# An antibody Fv against an Acetobacter Rha family regulator

The binder, an antibody Fv, covered a surface of helices and adjoining loops on an Rha family transcriptional regulator from Acetobacter, where a hydrophobic patch lay beside glutamates and arginines. All structures and binding effects described here were computed, not measured at the bench.

Target: MSVACSIIDGLGGTRPAAKQFGLPPSTVQSWKKSGFIPVTRILLVEKITGIPREELRPDLFSRTTQETQG

Starting Fv: VH: EVQLVESGGGLVQPGGSLRLSCAASGFTKKLLIVHWVRQAPGKGLEWVAKIFAVIGRTYYADSVKGRFTISADTSKNTAYLQMNSLRAEDTAVYYCSRQSQGAAYRALAYWGQGTLVTVSS VL: DIQMTQSPSSLSASVGDRVTITCRASQDIYDDLAWYQQKPGKAPKLLIYSNDNLQSGVPSRFSGSRSGTDFTLTISSLQPEDFATYYCQQEGYSGRFTFGQGTKVEIK

Predicted starting complex, target first:
Amino acid sequence: MSVACSIIDGLGGTRPAAKQFGLPPSTVQSWKKSGFIPVTRILLVEKITGIPREELRPDLFSRTTQETQG
Amino acid sequence: EVQLVESGGGLVQPGGSLRLSCAASGFTKKLLIVHWVRQAPGKGLEWVAKIFAVIGRTYYADSVKGRFTISADTSKNTAYLQMNSLRAEDTAVYYCSRQSQGAAYRALAYWGQGTLVTVSS
Amino acid sequence: DIQMTQSPSSLSASVGDRVTITCRASQDIYDDLAWYQQKPGKAPKLLIYSNDNLQSGVPSRFSGSRSGTDFTLTISSLQPEDFATYYCQQEGYSGRFTFGQGTKVEIK
């Protein structure tokens, strides 16, 4: 399951998530289909969910979030 | 309104196990981002672990990796810290804390009152 | 791991004094630093997030600033209720959170 799918399902599904984002359900559903949250919506999703942008789109935001190897 | 209540602390022998719970109210039920932070008596704060429950991702301090497991049950709005192979240096007050939503999203804006874990022979 | 070196370990000041506490990161963390206040027997309280943003309900006498990897918490006019220990924390820049060792502020 993609990060976008996991977040939307965690908010109660497409319609409850859309209400929380203030966006049309069709817009939020498109994120489930694509598997990613568009760059133009990253800050909104970060604010609503508390999930940092580098976890939402690691391909676009490269903070050094490396785990220490043992 | 967010409220966090820790439980499960107590006295345990070295090598023993304990499971801490962090019950939350006022959270968005499926988005549970919880940290455990501990404070040994008379000492400073030490971050222990965090979980992004919705995306299934966990992080641990090196001092506890391999011994502690953070988990969450989003249906109960509760996070857990399973502590195995306990040592005297694990003696501390354990706080659960939640990352903020909104502008302070990385900071730990919500804290419980703490639960004491004592590891002693 | 990113180490946070906090100084001083303790200080004494009078009501009305300007107090500064510093925190140095072992590498660049940009503005990803928070400050917390902890009073005896209580959980920590968030004061400042992202270097210089005041948390809701925190008095404006508290401020944060940054020069490179050196971060400063300033209390412009110390009040009796500011007796506490203060901690800096890097805000998960490396995926992990690290606290400074704390600064105890004592009111004369």

Numbering is sequential along each chain, without an antibody scheme. Binder residues are labelled heavy or light; all others are the target's.

Heavy Val54 and Ile55 rested on Ile7, and heavy Ile33 and Phe52 covered Gly50 through Pro52. Heavy CDR3 hydrogen-bonded to the backbone of Lys47, Ile48 and Gly50, while salt bridges engaged Glu54, Glu55, Arg63 and Glu67. This Fv was the first reference, meaning the best design so far.

## Heavy R106H and light Y93P

When heavy R106H and light Y93P entered the reference, predicted binding weakened. Heavy Arg106 had paired with Glu54, and light Tyr93 had lain against Arg63 and Thr64. The mutant had no reliable pose, so the cause remained open.

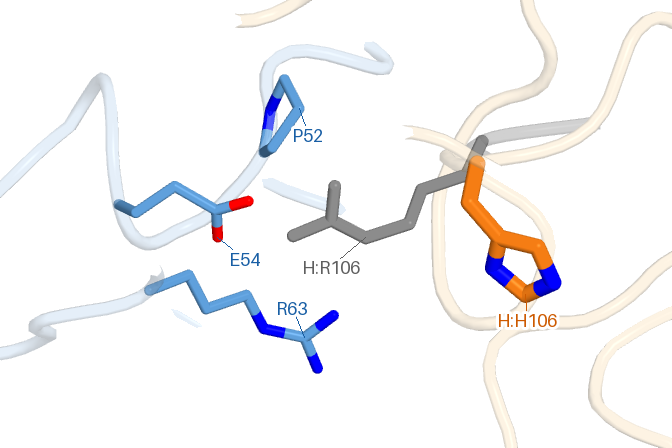
Heavy R106H overlaid on the reference pose, with the old side chain gray, the new orange, and target Pro52, Glu54 and Arg63 blue. Only one of the repeated predictions is pictured each time, with dashes for its possible hydrogen bonds; the text goes by what most predictions agree on, which may be fewer bonds.

## Heavy Y59F, G102S and light G95D

Heavy Y59F and G102S with light G95D weakened modelled binding. Phenylalanine lacked the hydroxyl that had bonded to Glu55, and serine may have disturbed the backbone bond from heavy Gly102 to Lys47, though no dependable structure showed this.

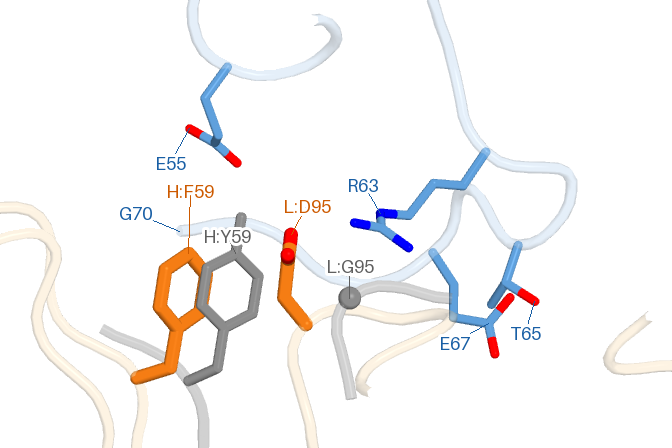
Heavy Y59F and light G95D with target Glu55, Arg63 and Glu67.

## Heavy L31T, R57Y and Q101E

Relative to the reference, heavy L31T, R57Y and Q101E weakened the predicted association. The original residues had touched Leu11, Glu55 and Ile48, respectively. The new pose was uncertain, but losing the positive charge facing Glu55 plausibly contributed.

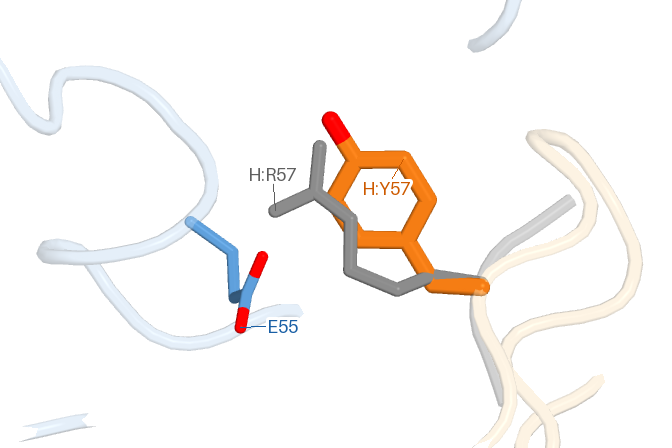
Heavy R57Y overlaid on the reference pose, with target Glu55.

## Heavy Y59W, Y105L and light D32K

With heavy Y59W, Y105L and light D32K, the Fv was predicted to bind less tightly. Both tyrosines had made hydrogen bonds, and light Asp32 had paired with Arg63, which lysine might repel. The mutant could not be placed reliably.

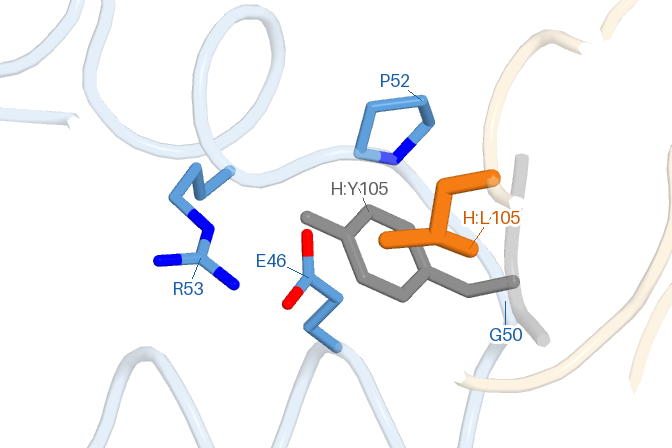
Heavy Y105L with target Glu46, Gly50, Pro52 and Arg53.

## Heavy Y59G, S100R and R106E

The heavy Y59G, S100R and R106E mutant lost predicted affinity. Its pose was unresolved, but glycine removed a hydrogen-bond partner for Glu55, arginine added bulk near Gly50, and glutamate may have repelled Glu54.

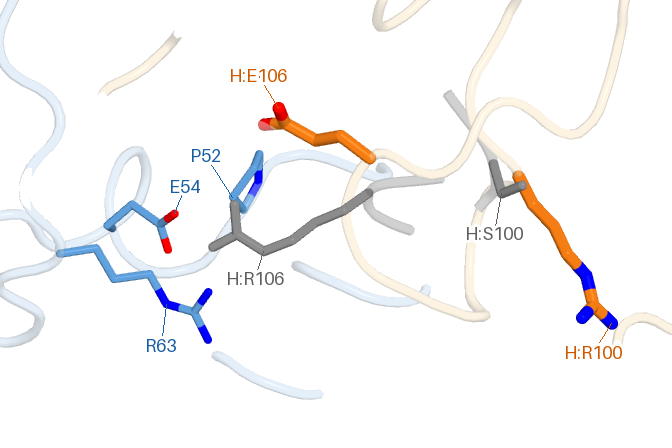
Heavy R106E and S100R overlaid on the reference pose, with target Pro52, Glu54 and Arg63.

## Heavy I33F and G102T

Heavy I33F and G102T appeared detrimental to computed binding. The isoleucine had fitted against Gly50 and Ile51, and the glycine against the Lys47 backbone. Larger residues perhaps crowded this close approach, although the new geometry was undetermined.

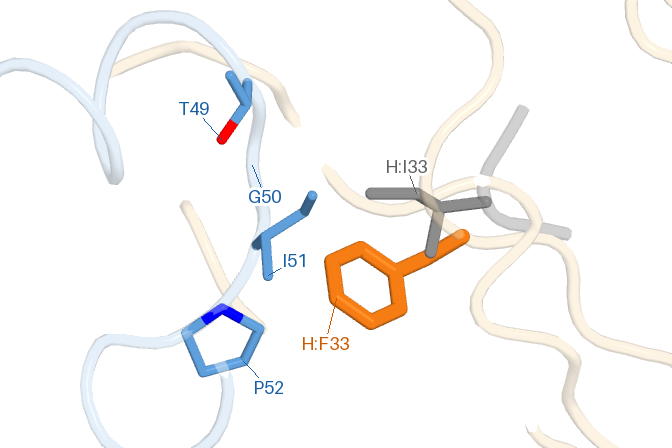
Heavy I33F overlaid on the reference pose, with target Thr49 through Pro52.

## Heavy L31Y, Y105H and light R96L

When heavy L31Y, Y105H and light R96L were introduced, predicted binding fell. Heavy Leu31 had touched Leu11 and Thr49, heavy Tyr105 had bonded to Glu46 and Arg53, and light Arg96 had no steady partner. No trustworthy pose emerged to explain the loss.

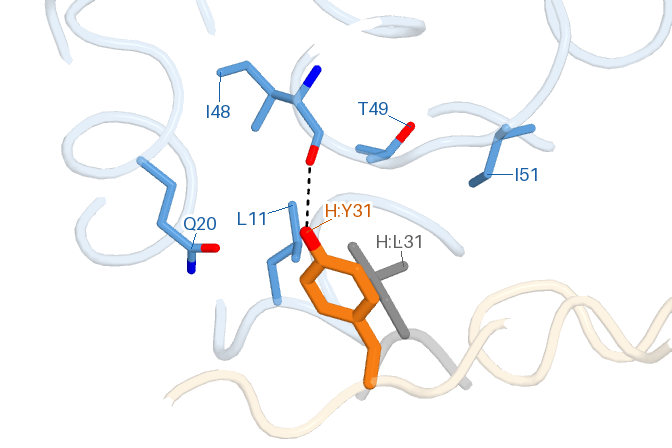
Heavy L31Y with target Leu11, Gln20 and Thr49.

## Heavy L31I, G102W and R106T

Heavy L31I, G102W and R106T reduced modelled binding. Threonine could not keep the Glu54 salt bridge, and tryptophan may have been too bulky beside Lys47, but the mutant's placement was unreliable.

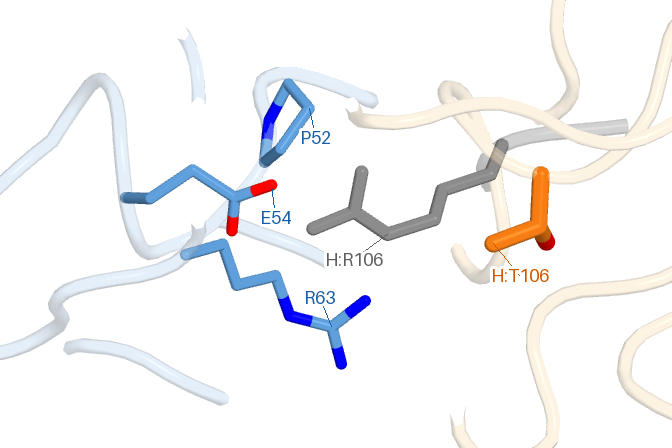
Heavy R106T overlaid on the reference pose, with target Pro52, Glu54 and Arg63.

## Heavy T58Y, Q101V and R106H

Against the reference, heavy T58Y, Q101V and R106H weakened the computed association. Heavy Thr58 had made no steady contact, whereas the glutamine and arginine had engaged the Ile48 backbone and Glu54. With the pose unsettled, those contacts offered no firm explanation.

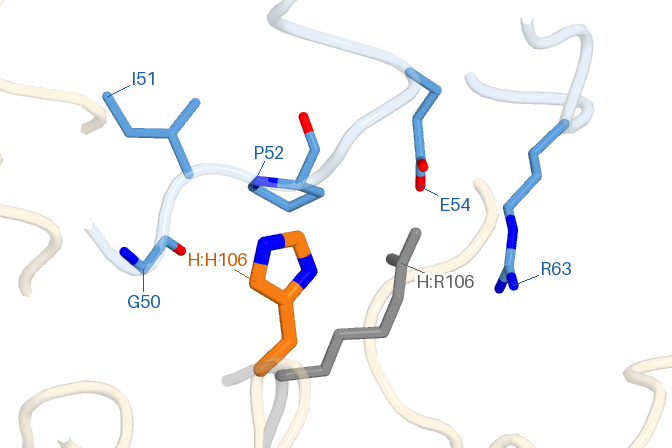
Heavy R106H overlaid on the reference pose, with target Pro52, Glu54 and Arg63.

## Heavy V54T, Y59S and light D32S

With heavy V54T, Y59S and light D32S, the Fv bound less tightly in the prediction. Threonine brought a hydroxyl to the hydrophobic contact with Ile7, and the serines probably gave up bonds to Glu55 and Arg63. No convincing pose confirmed this.

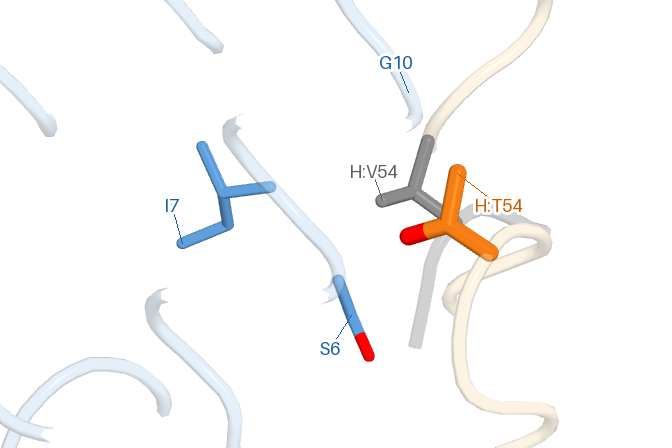
Heavy V54T with target Ser6, Ile7 and Gly10.

## Heavy Q101L, R106H and light I29T

The heavy Q101L, R106H and light I29T mutant roughly kept the predicted affinity of the reference, which stayed in place. In a shifted pose, heavy CDR3 lost bonds to Glu46, Lys47, Ile48 and Glu54. New contacts, including heavy Tyr105 with the Gly50 backbone and light Tyr30 with Arg63, may have compensated.

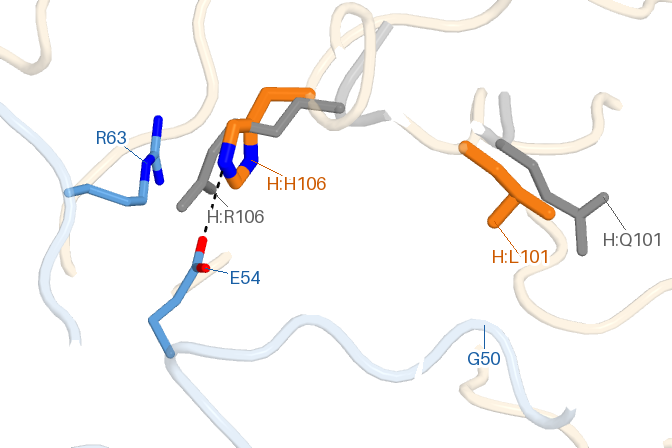
Heavy R106H and Q101L with target Gly50, Glu54 and Arg63, the reference overlaid on the new pose.

## Heavy L31I, V54L and I55V

Heavy L31I, V54L and I55V appeared inconsequential for predicted binding and were not kept. As the pose shifted, heavy Ile31 disengaged, heavy Leu54 retained Ile7 and Gly10, and heavy Val55 met Val3. A new salt bridge from heavy Lys50 to Glu55 perhaps offset the losses.

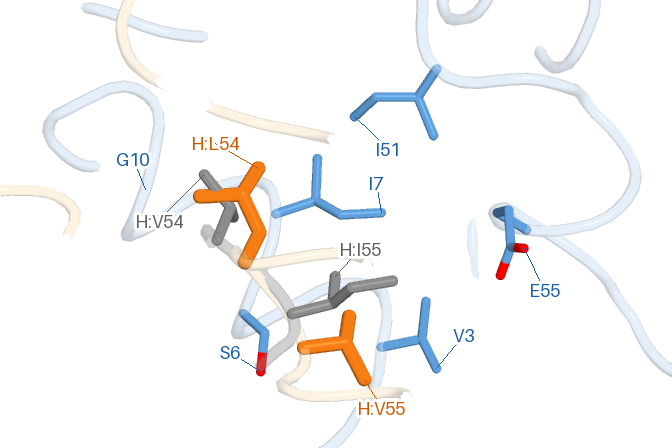
Heavy V54L and I55V with target Val3, Ser6, Ile7 and Gly10.

## Heavy K29N, Y105R and light G95R

When heavy K29N, Y105R and light G95R were introduced, predicted binding improved, and this mutant became the reference. Where glycine had made no steady contact, light Arg95 bonded to the Glu54 backbone and paired with Glu55. The pose shifted, heavy Asn29 grazed Leu11, and heavy Arg105 surrendered the tyrosine's contacts to sit near the like-charged Arg53. Engaging the acidic pair seemed the likeliest benefit, though no mutation was tested alone.

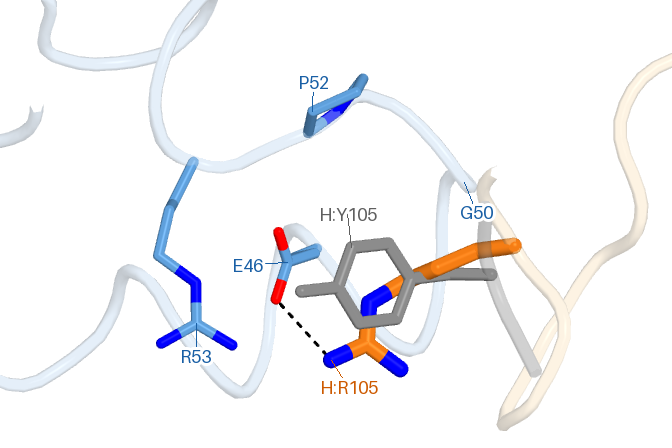
Heavy Y105R with target Glu46, Gly50, Pro52 and Arg53.

## Heavy F52Y, Y59R and Q101M

Heavy F52Y, Y59R and Q101M strengthened modelled binding and were carried forward. Heavy Arg59 replaced a hydrogen bond to Glu55 with a salt bridge, and heavy Met101 settled against Ile48, which the glutamine had by then left. Heavy Tyr52 kept Ile51 and Pro52 but not Glu55. Charge pairing and hydrophobic packing together may have outweighed the contacts heavy Leu31 lost as the pose moved.

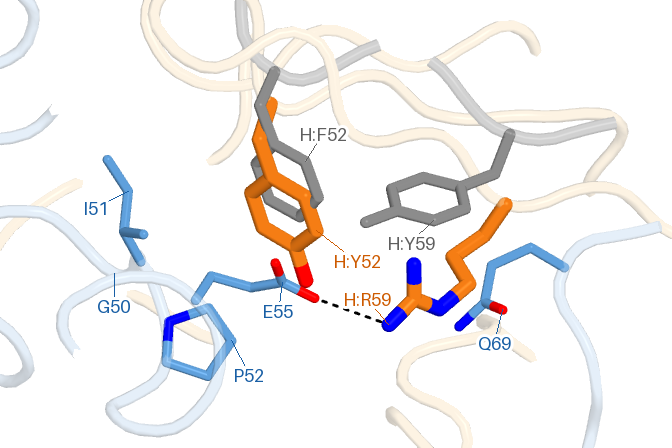
Heavy F52Y and Y59R with target Ile51, Pro52 and Glu55.

## Heavy R57F and G102K

Relative to the reference, heavy R57F and G102K weakened the predicted association. The Fv adopted a different pose, with heavy Phe57 against Ser6, Ile7 and Ile51. That packing apparently could not repay the lost Glu55 salt bridge and the backbone bond heavy Gly102 had made with Ile48.

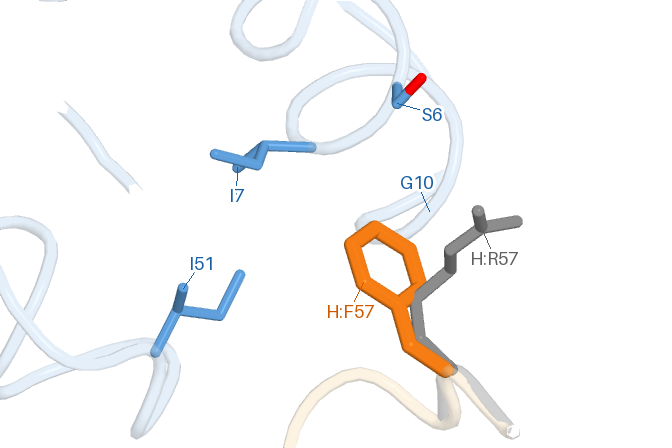
Heavy R57F with target Ser6, Ile7 and Ile51, the reference overlaid on the new pose.

## Heavy R57Q, M101E and light S94G

With heavy R57Q, M101E and light S94G, the Fv was expected to bind less tightly. It again sat differently: heavy Gln57 only brushed Ser6, and neither heavy Glu101 nor light Gly94 held a steady contact. Removing a charged partner for Glu55 and offering a carboxylate to hydrophobic Ile48 were both plausible costs.

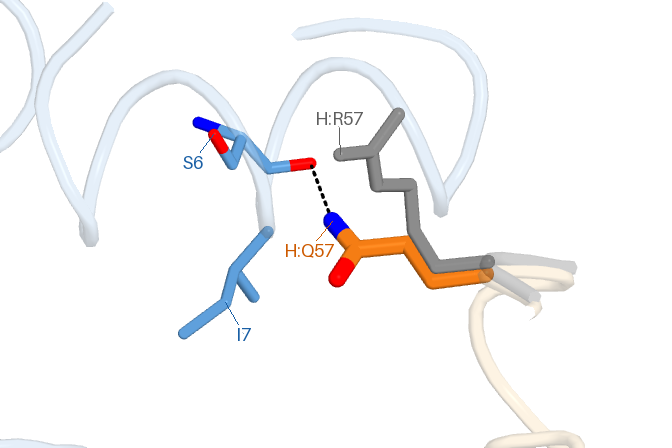
Heavy R57Q with target Ser6 and Ile7, the reference overlaid on the new pose.

## Heavy I55L and light Y93P

The heavy I55L and light Y93P mutant gained predicted affinity and became the reference. Heavy Leu55 kept Val3 but released Glu55, which heavy Tyr52 picked up. Light Pro93 merely skimmed Glu54 and Thr64, so the contacts did not clearly explain the gain. Unlike in the first mutant, the proline replaced a tyrosine that had already disengaged.

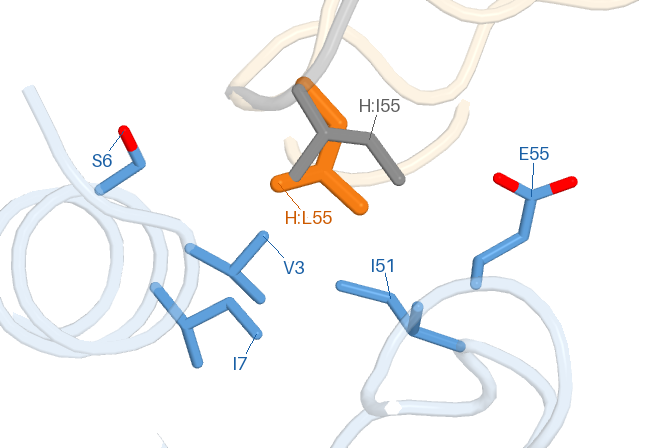
Heavy I55L with target Val3, Ile7 and Glu55.

## The final design and the target's preferences

That last mutant was the best overall, with predicted binding far better than at the start. It carried heavy K29N, F52Y, I55L, Y59R, Q101M and Y105R, plus light Y93P and G95R.

Final Fv: VH: EVQLVESGGGLVQPGGSLRLSCAASGFTNKLLIVHWVRQAPGKGLEWVAKIYAVLGRTRYADSVKGRFTISADTSKNTAYLQMNSLRAEDTAVYYCSRQSMGAARRALAYWGQGTLVTVSS VL: DIQMTQSPSSLSASVGDRVTITCRASQDIYDDLAWYQQKPGKAPKLLIYSNDNLQSGVPSRFSGSRSGTDFTLTISSLQPEDFATYYCQQEGPSRRFTFGQGTKVEIK

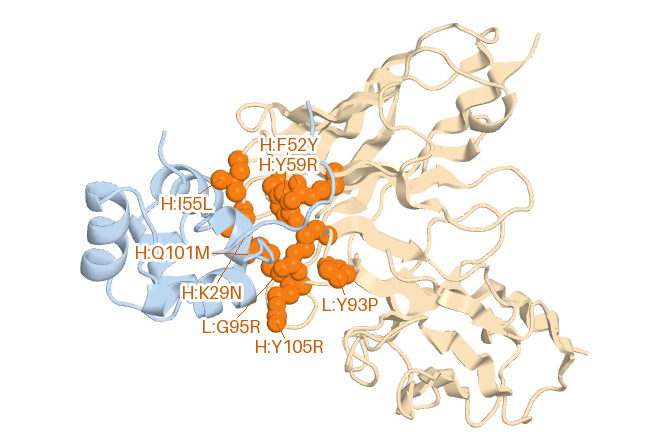
The final complex, target pale blue and binder pale orange, with side chains changed from the start as orange spheres.

The predictions favored positive charge facing the acidic pair, with heavy Arg57 and Arg59 on Glu55 and light Arg95 finally on Glu54. They also favored hydrophobic cover alongside: heavy Ile33 and an aromatic at heavy 52 over Gly50 through Pro52, aliphatic residues at heavy 54 and 55 against Ile7 and Val3, and methionine at heavy 101 on Ile48. Backbone bonds completed the confidently modelled interface, joining heavy Gly102 to Lys47 and Ile48, heavy Lys30 to Gly10, and heavy Thr58 to Gln69.

The predictions disfavored every mutant that replaced heavy Arg57, heavy Gly102 or light Asp32, put glutamate at heavy 101, or exchanged heavy Tyr59 for another uncharged residue. Because mutations always came in groups, these preferences were inferences, but they argued against stripping Glu55 of its partners or adding a side chain where heavy Gly102 met the target's backbone.